# Reading a nanobody interface on an Fe2OG dioxygenase

The target is a bacterial protein containing an Fe2OG dioxygenase domain, a fold that typically uses iron and 2-oxoglutarate to oxidize its substrates. The binder is a nanobody. Everything here is computed rather than measured: both the structures and the verdicts on binding come from a model's view of the interface, and whether any of these designs binds in reality is unknown.

Target sequence: MSLSPVRAWFPTQIYCTPLQTRGLDRLNAELATECRQLRDYDDEGRRWSVKNYPGGYTSYASMNTLHTFSSSFGDLERKLTRHVRAYAKILDMDLRGREIRMSDCWVNIMPENTAHSMHLHPNSFISGTYYVATPAGCPGLKFEDPRLASLMAAPPKLSAARDANRLYTTYPAQAGNVILFESWLRHEVAQNRTSEERISISFNYTWS

Starting nanobody sequence: EVQLVESGGGLVQAGGSLRLSCVASGISASKIYMAWYRQPPGNERDWVATILGDFKKYADSVKGRFTVSRDNAKNTLYLQMNSLEPEDTATYYCWDPRRKIWGQGTLVTVSS

The two are predicted to dock like this:
Amino acid sequence: MSLSPVRAWFPTQIYCTPLQTRGLDRLNAELATECRQLRDYDDEGRRWSVKNYPGGYTSYASMNTLHTFSSSFGDLERKLTRHVRAYAKILDMDLRGREIRMSDCWVNIMPENTAHSMHLHPNSFISGTYYVATPAGCPGLKFEDPRLASLMAAPPKLSAARDANRLYTTYPAQAGNVILFESWLRHEVAQNRTSEERISISFNYTWS
Amino acid sequence: EVQLVESGGGLVQAGGSLRLSCVASGISASKIYMAWYRQPPGNERDWVATILGDFKKYADSVKGRFTVSRDNAKNTLYLQMNSLEPEDTATYYCWDPRRKIWGQGTLVTVSS
């Protein structure tokens, strides 16, 4: 057996795949139209965004159950739930006969010069994002090593460190893709330096 | 506190019409982001229609037959249902997505 003296344990596992094999363009066109219409009419969400998401729009504090709002968001919720069940199975989660349910579903619209700071989701177990519109060069989703706070005495990584040893990794934002991660995983979106809007739909799942 | 109360349900012949009302208390109807749902007997709740400002959207099964509207003076949201079919038989609910509040529901029965 020609094994390295090192074995990798406790992987952080991130799920990323297209939502479905066909019909993404039509679904995304419907979702993009609805997301922009929601922004235009959501006075409360726009006011909250001025303070909490400068330059951008999010329905996080105003319209955060969008899976119950329209048939397009309802279709998305059903499809996302299949992916979440698959992800929970890949992670060997024992749900003890309890239901997996989407608890929150909201829109983010990021025009030029908007960003979303590093955060996590403390009241759920699986979180994710579906990408509706992703202009070329728009920022991806950047994840942080969950052990970072425990590494205070460790030397820095080499600039040429392998991806598996880096403290951060970024998944590209591609329209039609789902990204799922466990809700304790810290993430951010860097500044959108493109002149077009990045549109995503974020969500949380609970098990109870 | 904030409450939503539906009314206007009843028994109606196929091809007939009904207007459902959802009276909001504890908030101004001018700020209500509202959806209508229905629950057919023995089935899950299905989305019917949404109103947000002037934005209105309808399920394919009710397009052209149902209309949502708002009367701010009466703090009331409406669902006008025309050309009713037996498949429209359900308990109808109004839903405030922002406050996560359901109404109590009003039963609509469409006989053939």
């Amino acid at each position: 057996m020609s094994l390295s003296p090192v074995r990798a344990w406790f992987p952080t596992q991130i799920y990323c795949t297209p939502l479905q094999t066909r019909g993404l363009d039509r679904l995304n066109a419907e979702l993009a139209t609805e997301c922009r219409q929601l922004r235009d009419y959501d006075d409360e969400g726009r006011r909250w965004s001025v303070k909490n998401y400068p330059g951008g729009y999010t329905s996080y504090a105003s319209m955060n159950t969008l899976h119950t709002f329209s048939s397009s968001f309802g279709d998305l919720e059903r499809k996302l739930t299949r992916h979440v069940r698959a992800y929970a199975k890949i992670l060997d989660m024992d749900l003890r006969g309890r239901e997996i349910r989407m608890s929150d579903c909201w829109v983010n619209i990021m025009p030029e010069n908007t960003a979303h700071s590093m955060h996590l989701h403390p009241n759920s177990f699986i979180s994710g994002t579906y990408y509706v519109a992703t202009p070329a060069g728009c920022p991806g989703l950047k994840f942080e090593d969950p052990r970072l706070a425990s590494l205070m005495a460790a030397p820095p990584k080499l600039s040429a460190a392998r991806d598996a040893n880096r403290l951060y990794t970024t998944y590209p934002a591609q329209a039609g893709n789902v990204i799922l991660f466990e809700s304790w995983l810290r993430h951010e979106v860097a500044q959108n330096r493109t002149s077009e809007e990045r549109i995503s739909i974020s969500f949380n799942y609970t098990w109870s | 506190e904030v409450q939503l109360v539906e009314s206007g349900g009843g028994l109606v012949q196929a091809g007939g019409s009904l207007r459902l009302s959802c009276v909001a208390s504890g908030i101004s109807a001018s700020k209500i982001y509202m959806a209508w749902y229905r629950q057919p007997p023995g089935n899950e709740r299905d989305w019917v229609a949404t109103i947000l400002g002037d934005f209105k959207k309808y399920a394919d099964s009710v397009k052209g037959r149902f209309t949502v509207s708002r009367d701010n003076a009466k703090n009331t949201l409406y669902l006008q249902m025309n050309s009713l079919e037996p498949e429209d038989t359900a308990t109808y609910y109004c839903w405030d997505p922002r406050r996560k509040i359901w109404g109590q529901g009003t039963l609509v029965t469409v006989s053939s």

Residues are numbered sequentially along each chain, so the nanobody numbers do not follow an antibody scheme.

The starting design sits on a helical stretch of the target around E34 to G45 and on a second segment from S62 to S71. In the nanobody's CDR1, Y33 rests on target M63, while K31 lies close to target R47, a like charge. The framework residues Y37 and W47 hydrogen-bond to the backbone of target T68 and F69. From CDR2, T50 hydrogen-bonds to the backbone of F69, L52 and F55 lean on Y41 and F69, and K57 pairs with E34. From CDR3, W95 meets T68, P97 meets M63 and T65, R98 pairs with E44, and K100 pairs with D104. This design is the first reference.

## The charged end of CDR3

What happens if K100, late in CDR3, becomes phenylalanine? In the reference, K100 lies against target T65 and forms a salt bridge with target D104. The K100F candidate is expected to be a much weaker binder, so the reference stays. The model does not settle on a placement for F100, so its new contacts cannot be read. A likely factor is charge: phenylalanine cannot pair with D104 as lysine does.

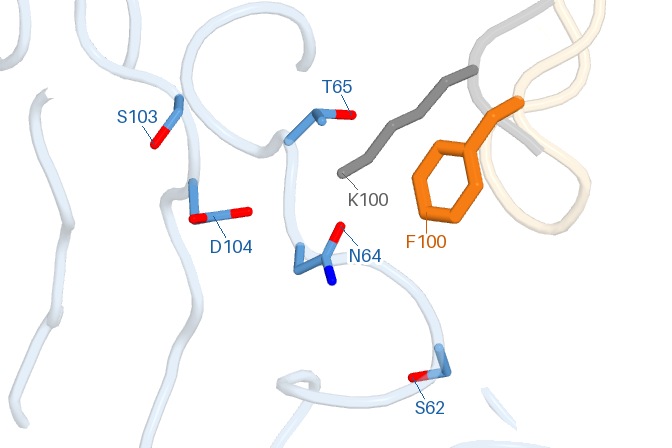
Close-up of K100F with target residues S62, N64, T65, S103 and D104; the old side chain is gray, the new one orange and the target's residues blue. Only one of the repeated predictions is pictured each time, with dashes for its possible hydrogen bonds; some don't hold up in repeat predictions, and the text doesn't count them.

Now consider R98Y, a little earlier in the same loop. R98 packs against target E44 and S62 and makes a salt bridge with E44. How does tyrosine do in its place? It is a poorer predicted binder, and R98 is kept. No reliable position emerges for Y98. Tyrosine is large and can hydrogen-bond, but it carries no positive charge to offer E44, which probably counts against it.

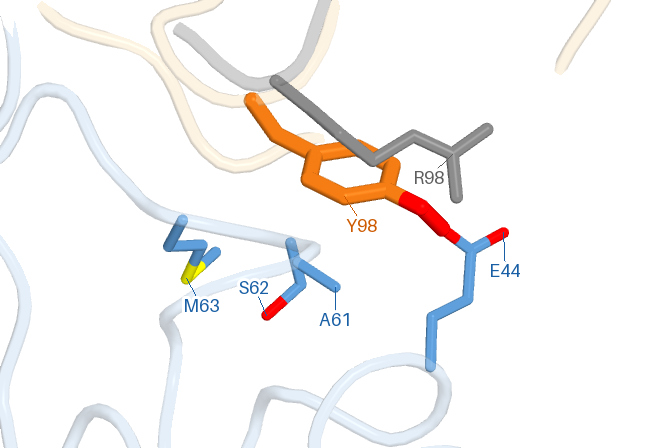
Close-up of R98Y with target residues E44, A61, S62 and M63.

## CDR2 and CDR3 around F69 and T65

T50, in CDR2, is a small residue that packs on target F69 and hydrogen-bonds to its backbone. Would T50F, with a large aromatic ring, do better? Predicted binding is essentially unchanged, and the reference keeps T50. F50 packs on F69 and S70 but gives up the hydrogen bond. Elsewhere, the nanobody's F55 trades Y41 for E34, K57 gains a hydrogen bond to target S72, R98 reaches M63, and K100 loses its salt bridge with D104. The extra packing may simply offset the lost polar contacts.

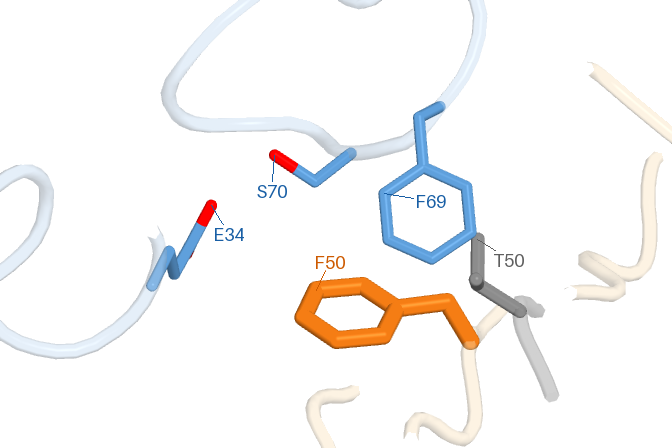
Close-up of T50F with target residues E34, F69 and S70.

P97, in CDR3, packs on target M63, and its backbone hydrogen-bonds to target T65. Can aspartate take this place? The P97D candidate is predicted to weaken binding greatly, and the reference does not change. D97 has no dependable modelled placement. A negative charge is a poor match for the greasy side chain of M63, which is a reasonable explanation though not a proven one.

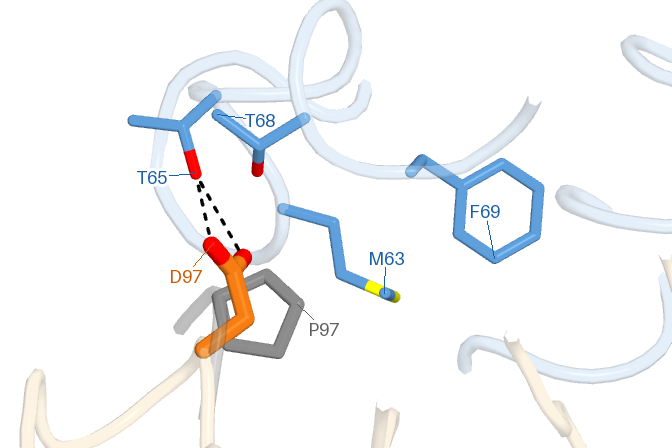
Close-up of P97D with target residues M63, T65, T68 and F69.

The next candidate carries F55L/P97I. F55, in CDR2, packs on target Q37, Y41 and F69; P97 has the contacts just described. What do these mutations do together? Predicted binding is greatly improved, and the pair becomes the new reference. L55 keeps Q37 and Y41 but not F69, whereas I97 touches M63, T65 and F69 and retains the backbone hydrogen bond to T65. The nanobody's Y33 also gains a hydrogen bond to target D42. The broader greasy contact from I97 may help, but the mutations arrive together, so the gain cannot be assigned to either.

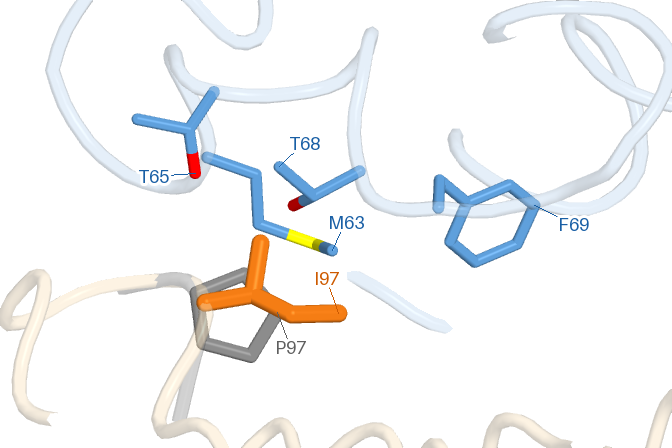
Close-up of P97I with target residues M63, T65, T68 and F69.

## CDR2 beside Y41, and CDR3 beside E44

L52, in CDR2, now packs on target Y41 and M63. Does its close relative isoleucine serve as well? L52I is a better predicted binder, by a plain margin, and is carried forward. I52 packs on M63 and F69 instead. Around it, Y33 picks up packing on E44 and a hydrogen bond to that residue's backbone, W47 shifts its hydrogen bond from the backbone of F69 to that of T68, and Y37 and T50 each lose one. Isoleucine is as greasy as leucine but differently shaped, so a subtle change of fit is the likeliest reason.

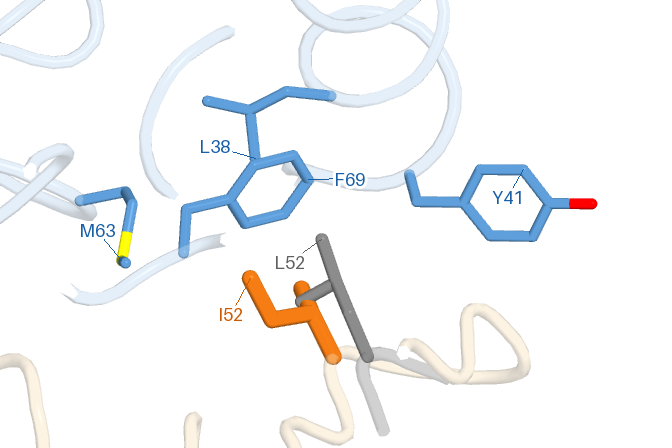
Close-up of L52I with target residues L38, Y41, M63 and F69.

Back in CDR3, R98 still packs on target E44 and S62. What does proline do there? R98P is expected to be a far weaker binder, and R98 remains. The model gives no trustworthy pose for P98. As with tyrosine, the positive charge near E44 is gone, and that loss probably matters.

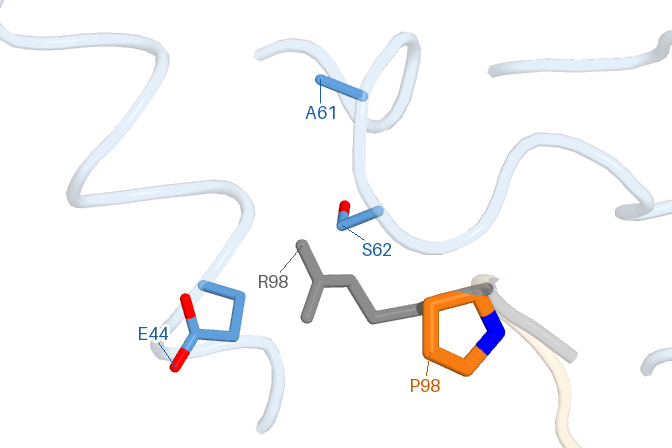
Close-up of R98P, laid onto the earlier design's pose, with target residues E44, A61 and S62.

L55, which came in with I97, packs on target Q37, Y41 and F69. Suppose it becomes glutamate. Predicted binding is sharply reduced, and the reference keeps L55. Where E55 would sit is left uncertain. A charged side chain generally pays a price for being pressed against aromatic residues such as Y41 and F69, which suggests why leucine is preferred.

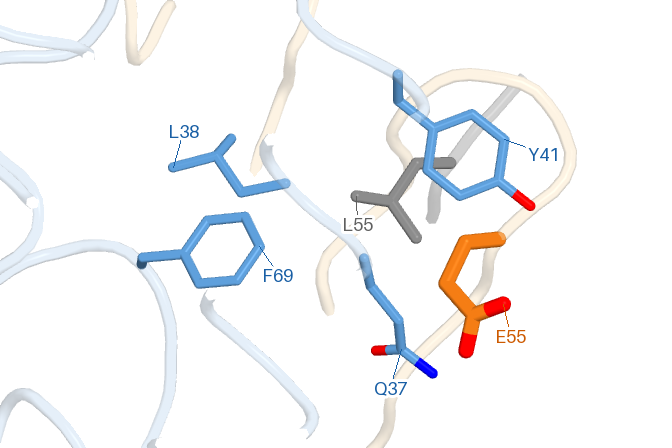
Close-up of L55E with target residues Q37, L38, Y41 and F69.

A gentler change at the same position is L55V, which stays greasy but is shorter. Is that enough to hold the site? It is a far poorer predicted binder, and L55 stays. V55 keeps only Y41, losing Q37 and F69. Y33 also lets go of target E44 and S62, even as T50, W95 and the backbone of I97 gain hydrogen bonds to F69, T68 and T65. Valine is probably too short to fill the space that leucine occupies.

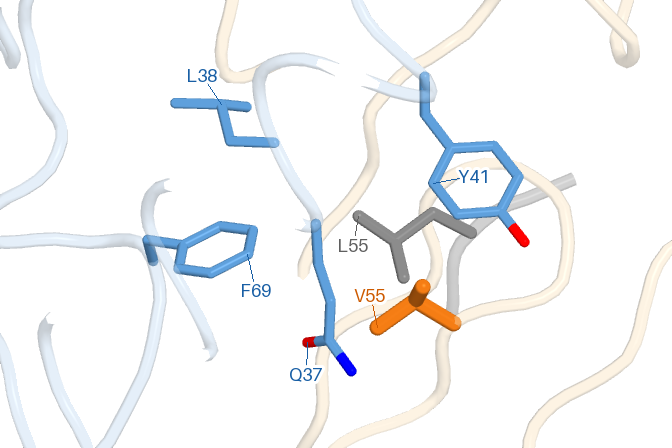
Close-up of L55V with target residues Q37, L38, Y41 and F69.

Next to it, D54 makes only slight contact with target Y41. Does one more carbon, in D54E, change anything? Predicted binding is about the same, so the reference is left as it was. E54 does pack on Y41, and W95 packs on T68. The charge is preserved and the added contact is modest, which fits a neutral result.

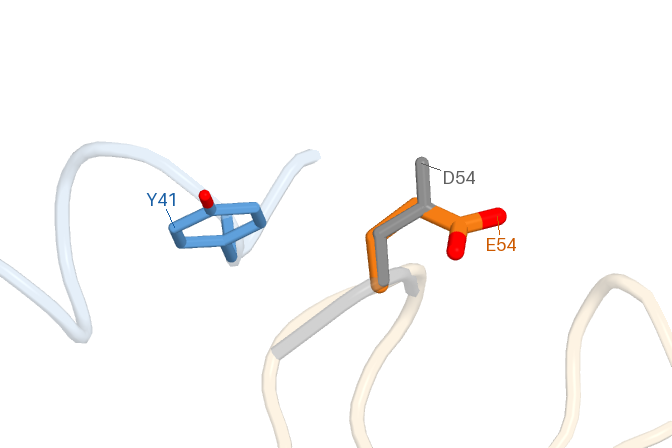
Close-up of D54E with target residue Y41.

## CDR1 and its neighbors

Y33, in CDR1, now hydrogen-bonds to target D42 and to the backbone of E44, and packs on D42, E44 and S62. D54 still only grazes Y41. What becomes of the candidate Y33L/D54V? It is expected to be a much weaker binder, and neither mutation is kept. L33 turns to M63 and F69, while V54 has no lasting contact with the target. Y37, W47 and T50 gain hydrogen bonds to the T68 and F69 backbone, yet these do not rescue the design. Leucine cannot hydrogen-bond through its side chain as tyrosine does, a plausible cost, though the pairing leaves the share of each mutation unknown.

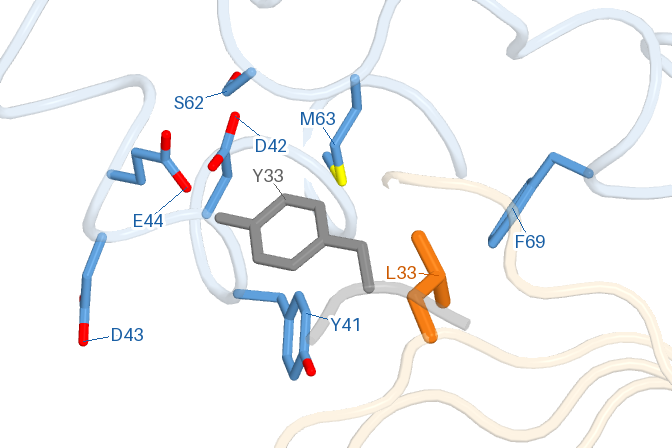
Close-up of Y33L with target residues Y41, D42, D43, E44, S62, M63 and F69.

I52 packs on target M63 and F69. Can aspartate stand in for it? I52D is predicted to weaken binding severely, and isoleucine is retained. D52 cannot be placed with confidence. A negative charge has little to gain beside two greasy side chains, so the likely problem is polarity.

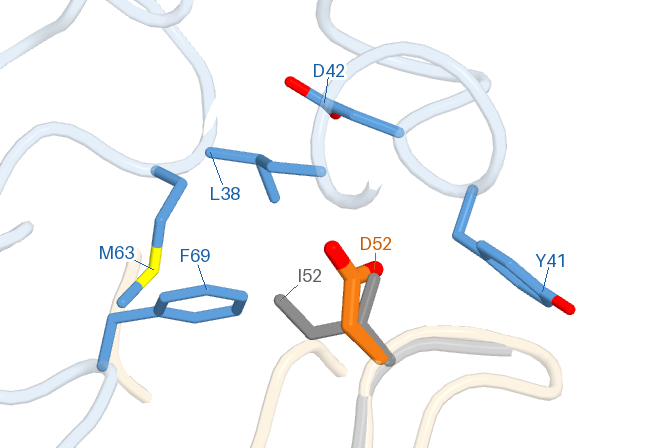
Close-up of I52D, laid onto the earlier design's pose, with target residues L38, Y41, D42, M63 and F69.

How does threonine, small and polar, fare at position 98, where R98 packs on target E44 and S62? Predicted binding is greatly reduced with R98T, and arginine holds its place. T98 touches S62 and M63 but not E44, and the nanobody shifts on the target. Y33 moves to Y41, giving up its contacts with D42 and E44. Losing the positive charge near E44 is again the simplest explanation.

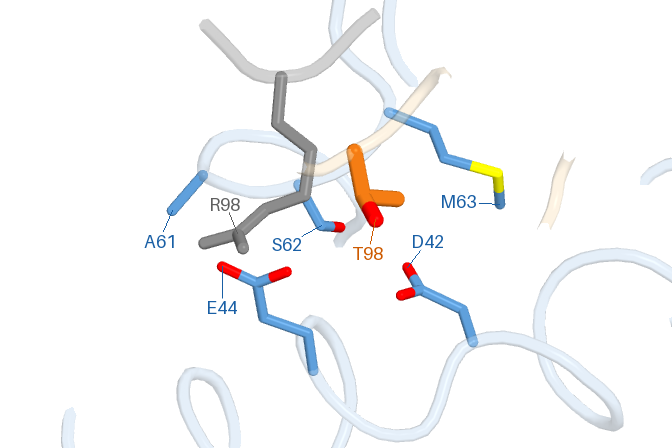
Close-up of R98T with target residues D42, E44, A61, S62 and M63.

## The two acidic edges, E34 and E44

K57, at the end of CDR2, forms a salt bridge with target E34, hydrogen-bonds to Q37 and packs on F69. What follows when it becomes leucine? K57L is predicted to strengthen binding, by a plain margin, and it becomes the new reference. L57 itself makes only light contact with E34, F69 and S70, so its own contacts do not explain the gain. Elsewhere, Y37 gains hydrogen bonds to the side chain and backbone of T68, and T50 returns to the backbone of F69. Those changes may contribute, but that remains a guess.

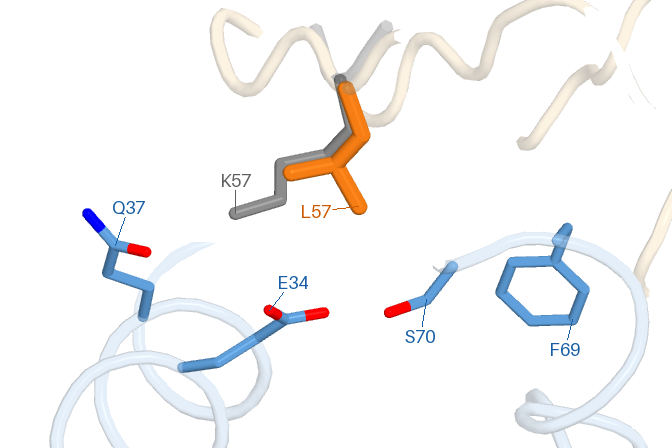
Close-up of K57L with target residues E34, Q37, F69 and S70.

With acidic D42, D43 and E44 around it, Y33 hydrogen-bonds to D42 and to the backbone of D43 and E44, and packs on D42, E44 and M63. Would Y33R suit this patch? It is a much poorer predicted binder, and Y33 stays. R33 does form salt bridges with D42 and E44 and packs on E44 and M63, so the listed contacts do not account for the drop. One possibility is that the tyrosine's aromatic ring matters here and charge does not replace it.

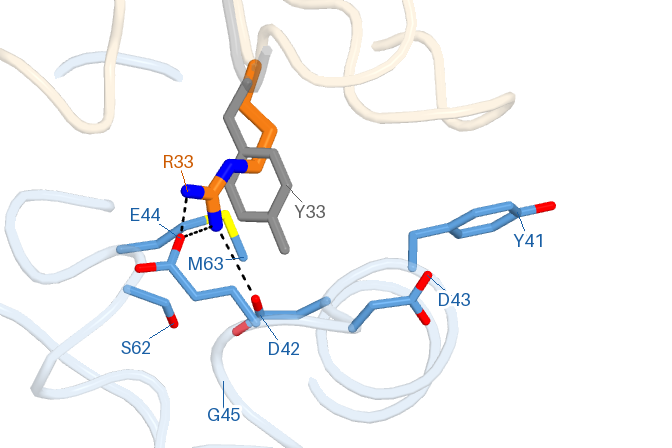
Close-up of Y33R with target residues Y41, D42, D43, E44, G45, S62 and M63.

Finally, take I97R/R98N in CDR3. I97 packs on target M63 and F69; R98 packs on E44 and S62 and has a salt bridge with E44. How does the altered pair compare? Predicted binding is far weaker, and the reference stands. Neither new side chain has a settled position. The pair removes a greasy contact and a positive charge at once, and either loss could be responsible.

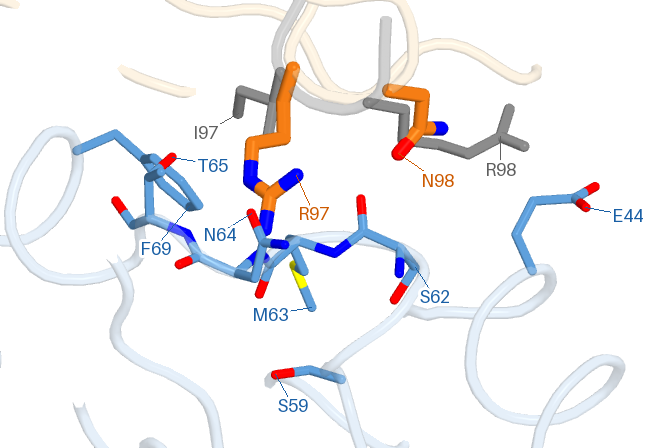
Close-up of I97R/R98N, laid onto the earlier design's pose, with target residues E44, S59, S62, M63, N64, T65 and F69.

## The complete interface

The best design overall carries F55L/P97I, L52I and K57L, and is expected to be a far stronger binder than the starting one.

Final nanobody sequence: EVQLVESGGGLVQAGGSLRLSCVASGISASKIYMAWYRQPPGNERDWVATIIGDLKLYADSVKGRFTVSRDNAKNTLYLQMNSLEPEDTATYYCWDIRRKIWGQGTLVTVSS

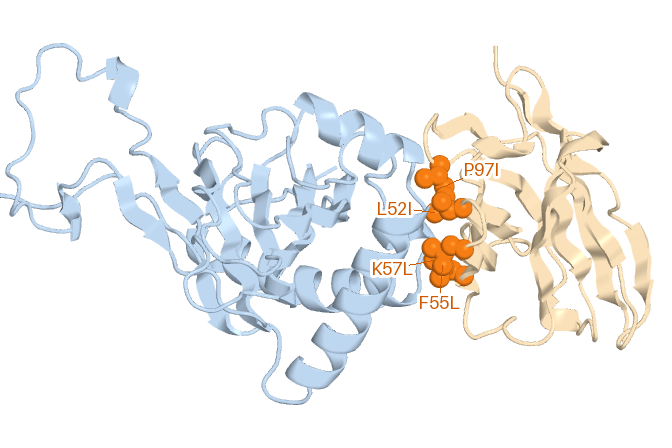
The whole final complex, with the target pale blue, the nanobody pale orange and the side chains that differ from the start shown as orange spheres.

## What this target wants from a binder

The predictions favor a greasy center with polar, well-matched edges. At the center, position 55 wants leucine: valine appears too short and glutamate is strongly disfavored. Phenylalanine was replaced there only alongside P97I, so its own merit is unsettled. Position 52 favors isoleucine over leucine and does not tolerate aspartate. At position 97, isoleucine belongs to the best design and aspartate is a poor choice; arginine was tried there only together with R98N, so the case against it is weaker.

At the edge near target E44, position 98 favors arginine. Tyrosine, proline and threonine all lower predicted binding, and each lacks its positive charge. Position 33 favors tyrosine, which combines an aromatic ring with hydrogen bonding; arginine fails despite its salt bridges, and leucine was tested only with D54V. Lysine at position 100 is preferred to phenylalanine, a comparison made only in the starting design.

Some positions are more forgiving. Threonine and phenylalanine rank alike at 50, as do aspartate and glutamate at 54. At 57, leucine is favored over lysine even though a salt bridge is lost, a reminder that a visible contact is not always a valuable one. Y37, W47 and W95 also touch the target but were never varied, so their importance is untested. The main things to avoid are acidic side chains at 52, 55 and 97, and the loss of arginine at 98.